# Fitting a nanobody to an acidic helical surface

How can a binder grip a surface that mixes many carboxylates with small nonpolar patches? Burying hydrocarbon is favorable, but burying a charge costs energy unless a partner replaces the water around it. A largely helical site on a bacterial MmcQ-like protein poses this problem. All structures and outcomes here are computed, not measured.

Target sequence: MDFEMLKKYLFDLPESKLEFPFGTDTMVFKVMGKMFALISWQAEPLRLSLKCDPDLSVHLREVHEAITPGYHMSKIHWNTVIIDGSLEDELITEMIDHSYQSVVDLLPKRLKKQLEKNILKAEKAKQEWKTNPPIEM

Starting nanobody: EVQLVESGGGLVKPGGSLRLSCAASGFLIGINPMAWFRQAPGKEREFVSKINRAGNTKYADSVKGRFTISRDNAKNSLYLQMNSLRAEDTAVYYCARVDLGLLGSNPIWGQGTLVTVSS

The predicted pose of the binder on its target:
Amino acid sequence: MDFEMLKKYLFDLPESKLEFPFGTDTMVFKVMGKMFALISWQAEPLRLSLKCDPDLSVHLREVHEAITPGYHMSKIHWNTVIIDGSLEDELITEMIDHSYQSVVDLLPKRLKKQLEKNILKAEKAKQEWKTNPPIEM
Amino acid sequence: EVQLVESGGGLVKPGGSLRLSCAASGFLIGINPMAWFRQAPGKEREFVSKINRAGNTKYADSVKGRFTISRDNAKNSLYLQMNSLRAEDTAVYYCARVDLGLLGSNPIWGQGTLVTVSS
């Protein structure tokens, strides 16, 4: 997993927005105004901070040296993932998906419903395009 | 509010096929790890297959090459295509929303659908 792949994966999550609230060295990805991922993109190796269930966080840190307590974040709810090649890409993407969904689950009902509507509308539009492509001139 | 409803179970002869469906409400399956489990009478619930947001799939060794997990994000539905069914596939099949790698998670379960493979 390199920086461009990581950035693309985070951008492709529904309604993901990139911001720099802590300066240009830290990329912050938000959904409906709430942070779900932070990248120290100039760090070598890259560091990715993600929200995680507290019990799952403790277990992941015990098994993987590259998974450490959140830096400058709640150590109970956030992990920092060191992208040093020791972790499989699938684990990294599953941790990203877990963080995103954990944040979405805590959104107010109105925003959660709006997000779901937008996603389903986009999925339906993709299906209609595949089965009924625009007529070429 | 959060609900999973399985369907498509039934009686089938050995070598036959069935397609299980799981309709989700209250959350989106397309951005969650989803899985199928099964429980035979007198046995513990066991893993069958899973799919993550990226579309990567995993299967229990006992079903590899015979079962296929898939989803339709627009219908918010998960599927299990079961081919070359055997008597040992007889079980109640459960759809689940699972956490990362099934580690330390509190899965959300459906009610299950019965599959019986019998001559």

Residues are numbered sequentially along each chain, without an antibody numbering scheme. Each step mutates the template, meaning the best nanobody so far, and is judged against it.

## CDR2 and CDR3 at the acidic patch

Binder Lys58, in CDR2, forms a salt bridge with target Glu90. What does Lys58Tyr do?

It brings a predicted loss, and the complex can no longer be modelled with confidence. Tyrosine removes the charge, but its bulky ring may also fit poorly here.

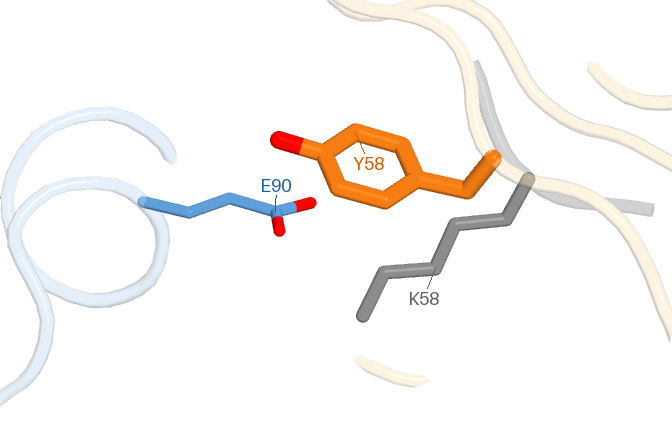
Lys58Tyr beside target Glu90, with the old side chain in gray, the new one in orange and target residues in blue. Only one of the repeated predictions is pictured each time, with dashes for its possible hydrogen bonds; the text goes by what most predictions agree on, which may be fewer bonds.

Binder Arg53, in CDR2, hydrogen-bonds to target Tyr9, pairs with Asp97 and lies against both and Leu13. Binder Leu103, in CDR3, only grazes target Leu56 and His59. How do Arg53Phe and Leu103Phe fare together?

The pair is a predicted loss, with no reliable placement of the nanobody. Losing arginine's polar contacts is a plausible cause, although the two mutations are not separated.

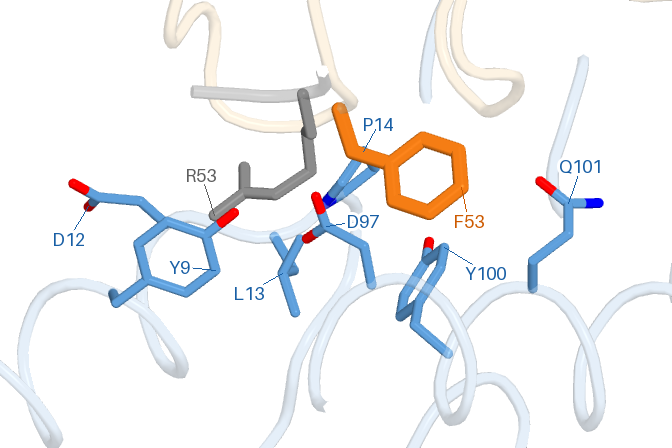
Arg53Phe among target residues including Tyr9, Leu13 and Asp97.

In CDR3, Gly101 brushes target Glu94, while binder Asn106 has no lasting contact. What follows from Gly101Leu with Asn106Ala?

The prediction is essentially unchanged, so the template stays. Neither new side chain settles on the target, which may explain the indifference, although binder Ile31 leaves target Pro14.

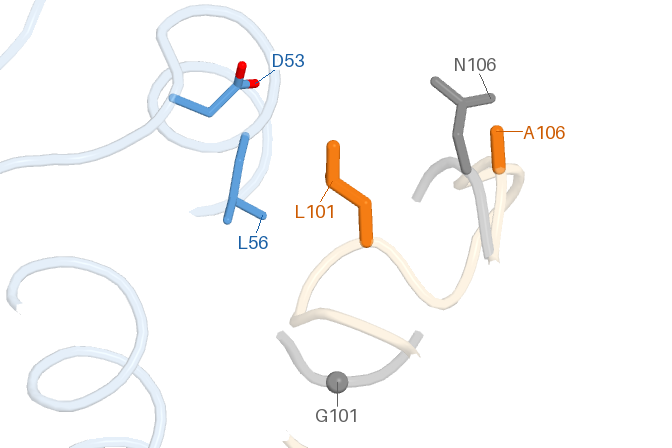
Gly101Leu and Asn106Ala with target Asp53 and Leu56, the old binder superimposed on the new pose.

Binder Asn52, in CDR2, just reaches target Glu90 and Glu94. What happens with Asn52Tyr?

A predicted gain makes this the new template. The ring rests against both glutamates, probably covering surface that asparagine cannot. The gain comes even though binder Asn32 loses its hydrogen bond to target Gln101, and binder Lys58 its salt bridge.

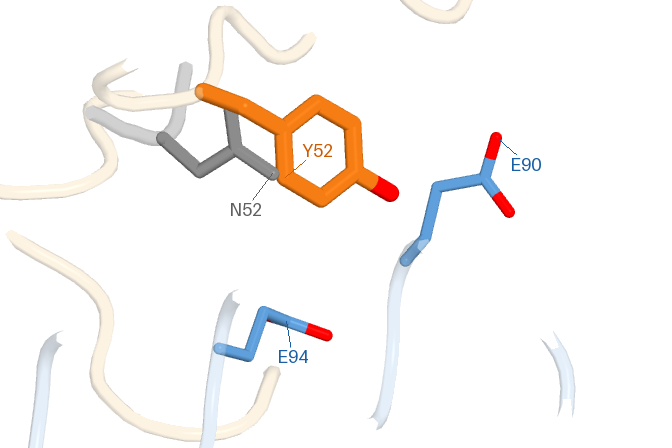
Asn52Tyr beside target Glu90 and Glu94.

## CDR1 and the helices beneath it

Binder Leu28 lies against target Glu116, Ile119 and Leu120, and binder Asn32 now only skims target Gln101. What comes of Leu28His with Asn32Tyr?

The result is a predicted gain, and both mutations are carried forward. His28 keeps leucine's neighbors, while Tyr32 covers target Gln101 and Asp105 and hydrogen-bonds to the latter. New hydrogen bonds also join the binder's Ile31 backbone to target Gln101, and binder Tyr52 to target Glu90. This step alone cannot divide the credit.

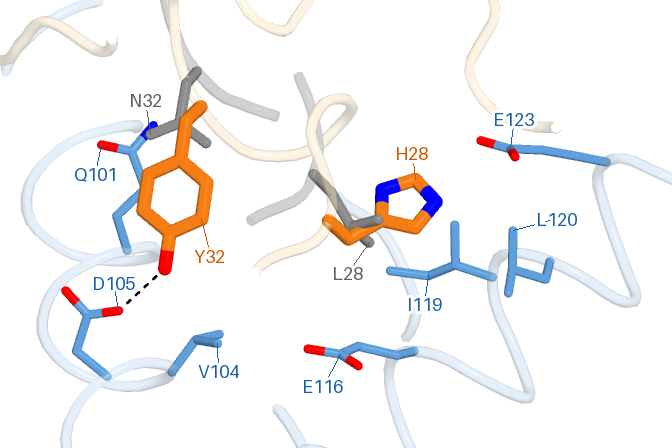
Leu28His and Asn32Tyr with target Gln101, Asp105, Glu116, Ile119 and Leu120.

With binder His28 resting on target Glu116, Ile119 and Leu120, what does the reversal His28Leu do?

It gives a predicted gain, and leucine returns to the template. It touches the same residues, while binder Asn73 loses a hydrogen bond to target Glu123. Leucine probably suits this largely nonpolar patch better than a polar ring does. The template now differs from the Asn52Tyr design only by Asn32Tyr, which isolates that mutation as favorable.

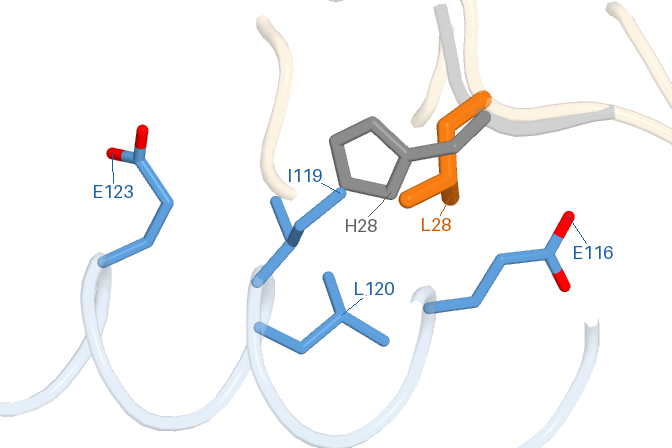
His28Leu near target Glu116, Ile119, Leu120 and Glu123.

## Around target Glu94 and His98

Binder Pro33, in CDR1, makes glancing contact with target Gln101. How does Pro33Lys compare?

It comes out about even and is not kept. Lys33 forms a salt bridge with target Glu94, but binder Lys50 loses its own, so one lysine appears simply to replace another.

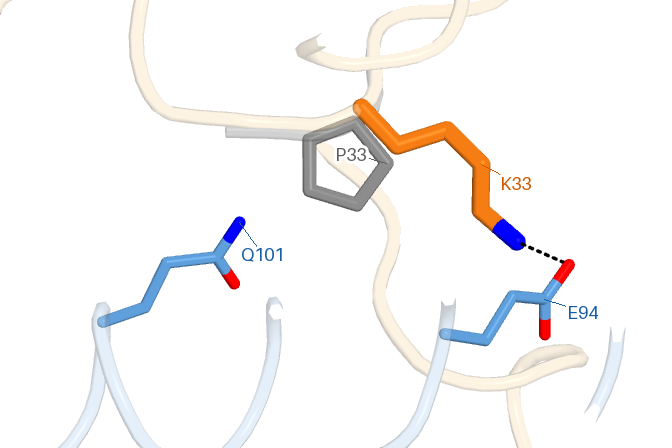
Pro33Lys with target Glu94 and Gln101.

In CDR3, Asp99 touches and hydrogen-bonds to target His98, and binder Leu100 nestles among target Leu56, Glu94, Met95 and His98. What is the effect of Asp99Tyr with Leu100Asn?

The predicted loss is large. Tyr99 meets target His98 without the hydrogen bond, and Asn100 retains only target Glu94. The nanobody shifts, and its Lys50 salt bridge breaks. Removing a well-surrounded hydrophobic side chain is probably costly, though the added bulk at 99 may contribute.

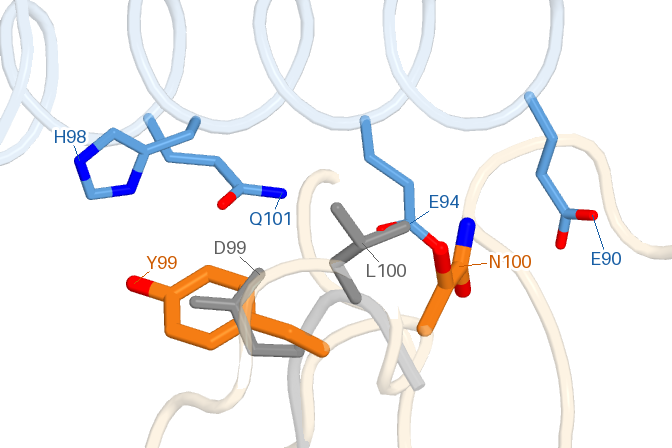
Leu100Asn and Asp99Tyr near target Glu94, His98 and Gln101, the old binder superimposed on the new pose.

In the template, Lys58 again pairs with target Glu90, and binder Asp99 bonds to target His98. What about Lys58Asn with Asp99Ser?

Little changes in the prediction, and the template stands. Asn58 makes no stable contact, Ser99 preserves the hydrogen bond, and binder Arg97 gains a salt bridge to target Asp105. Neither original charge seems essential, although compensation could hide a cost.

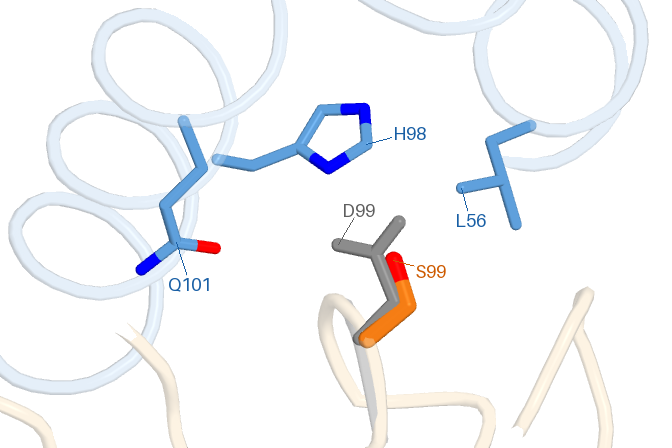
Asp99Ser with target Leu56, His98 and Gln101.

Binder Lys50 pairs with target Glu94, while binder Arg53 engages target Tyr9, Leu13 and Asp97. Where do Lys50His and Arg53Tyr lead?

They lead to a large predicted loss, leaving no trustworthy model of the complex. Tyrosine is neutral and histidine usually is, so the likely cause is the removal of two positive partners from an acidic surface.

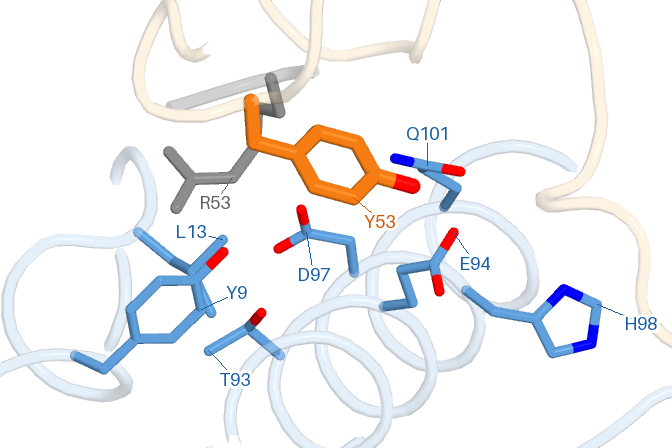
Arg53Tyr near target Tyr9, Leu13 and Asp97, the variant superimposed on the earlier design's pose.

Binder Pro33 lightly touches target Gln101, and binder Asp99 holds target His98. What if Pro33Lys is combined with Asp99Glu?

A large predicted loss follows. Lys33 again takes target Glu94 from binder Lys50, while Glu99 sits near target Asp105 in a shifted complex. Since Pro33Lys alone is neutral, Asp99Glu is implicated, at least in this pairing. Its longer side chain probably brings like charges too close.

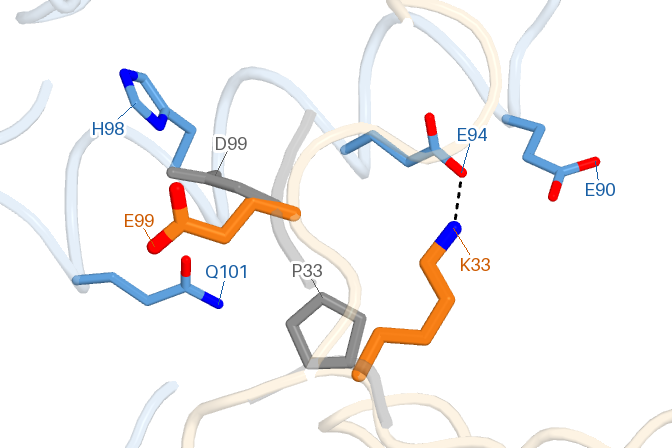
Asp99Glu and Pro33Lys with target Glu90, Glu94, His98 and Gln101.

## Along CDR1 and CDR3

Binder Leu28 contacts target Glu116, Ile119 and Leu120, and binder Tyr32 spans target Gln101 and Asp105. How does the design respond to Leu28Trp with Tyr32His?

It suffers a large predicted loss. Trp28 touches target Ile119 and Glu123, leaving the other two neighbors, and His32 reaches only target Gln101. Binder Ile31 and Tyr52 also lose hydrogen bonds. Excess bulk at 28, insufficient reach at 32, or both could be responsible.

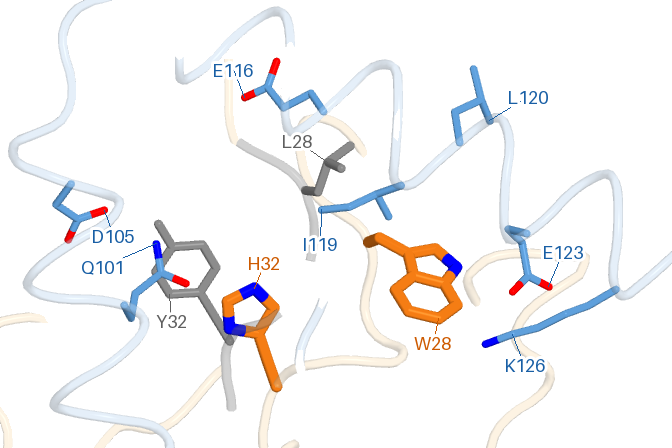
Leu28Trp and Tyr32His with target Gln101, Asp105, Ile119 and Glu123.

Neither Gly30 in CDR1 nor Leu102 in CDR3 touches the target consistently. What do Gly30Ser and Leu102Glu change?

They yield a predicted gain, and both enter the template. Ser30 hydrogen-bonds to target Glu123, whereas Glu102 finds no regular partner. The new bond is a plausible explanation, but neither mutation is tested alone.

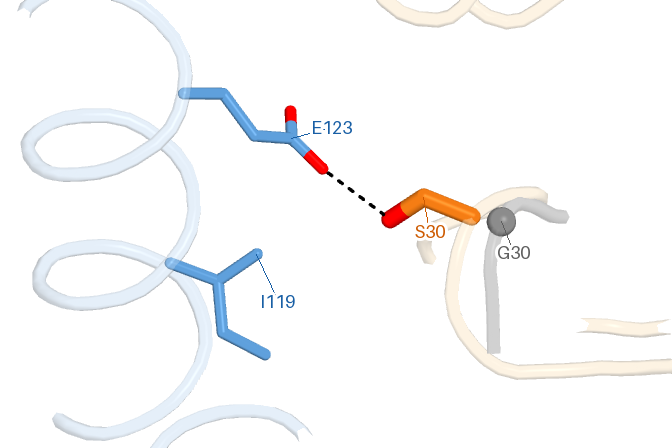
Gly30Ser beside target Ile119 and Glu123.

Binder Leu28 still covers target Glu116, Ile119 and Leu120, and binder Tyr32 still bonds to target Asp105. What results from Leu28Val with Tyr32Pro?

This step is a predicted loss. Val28 misses target Leu120, Pro32 misses target Asp105, and binder Ser30 and Gly101 lose their hydrogen bonds. New contacts elsewhere, including one from the binder's Phe27 backbone to target Glu116, apparently cannot make up for the shorter side chains.

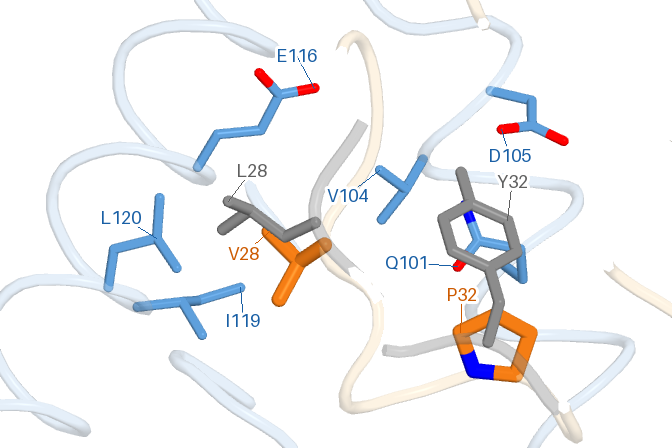
Leu28Val and Tyr32Pro with target Gln101, Asp105, Glu116, Ile119 and Leu120.

The template's Gly101 backbone hydrogen-bonds to target Glu94, while binder Asn106 remains unengaged. How do Gly101Ala and Asn106Arg perform?

Together they produce a predicted loss. Neither new residue holds the target, and the backbone bond disappears, although binder Leu103 now meets target Leu56. Glycine may permit the shape needed for that bond, which the template lacked when Gly101Leu was tolerated. An effect of Arg106 cannot be excluded.

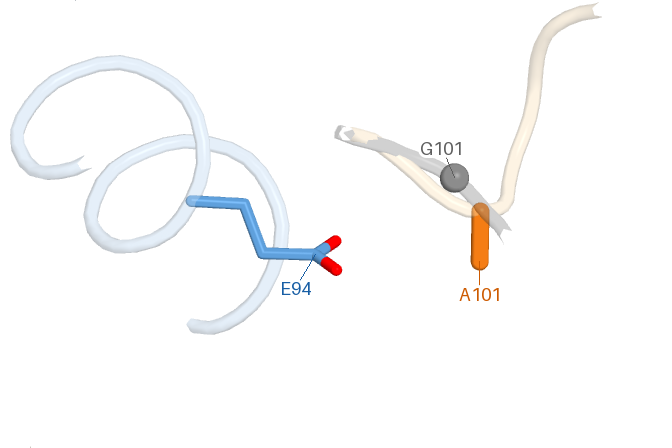
Gly101Ala beside target Glu94.

Binder Leu28 sits on the target's Ile119 patch, and binder Tyr32 on target Gln101 and Asp105. What does Leu28Met with Tyr32Leu bring?

The outcome is a large predicted loss. Met28 keeps all three neighbors, but Leu32 retains only target Gln101, and binder Ser30 loses its bond. The contacts suggest that tyrosine's ring and hydroxyl are missed, without clearing methionine of a role.

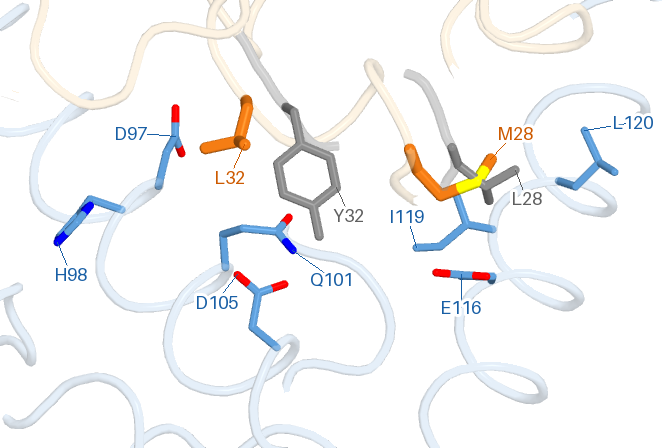
Leu28Met and Tyr32Leu with target Gln101, Asp105, Glu116, Ile119 and Leu120.

## The whole interface

The best design carries Gly30Ser, Asn32Tyr, Asn52Tyr and Leu102Glu. It shows a large predicted gain over the start, and its interface is confidently modelled.

Final nanobody: EVQLVESGGGLVKPGGSLRLSCAASGFLISIYPMAWFRQAPGKEREFVSKIYRAGNTKYADSVKGRFTISRDNAKNSLYLQMNSLRAEDTAVYYCARVDLGELGSNPIWGQGTLVTVSS

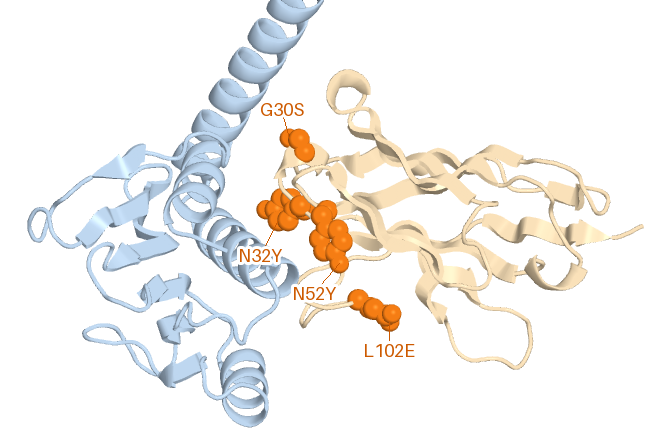
The final complex, with the target in pale blue, the binder in pale orange and side chains that differ from the start as orange spheres.

The predictions favor leucines on two nonpolar patches: binder Leu28 against target Ile119 and Leu120, and binder Leu100 against target Leu56 and Met95. They favor tyrosines at binder positions 32 and 52, which combine packing with hydrogen bonds to target Asp105 and Glu94, and positive side chains at binder 50 and 53 for target Glu94 and Asp97. Small binder residues complete the interface: serine at 30, aspartate or perhaps serine at 99, and glycine at 101. The evidence is most direct at 28, 32 and 52, since the other preferences rest on paired mutations.

The predictions disfavor aromatic replacements for the positive residues of CDR2, shorter side chains at binder 32, and a longer acid at binder 99. A salt bridge that merely displaces another offers no predicted benefit.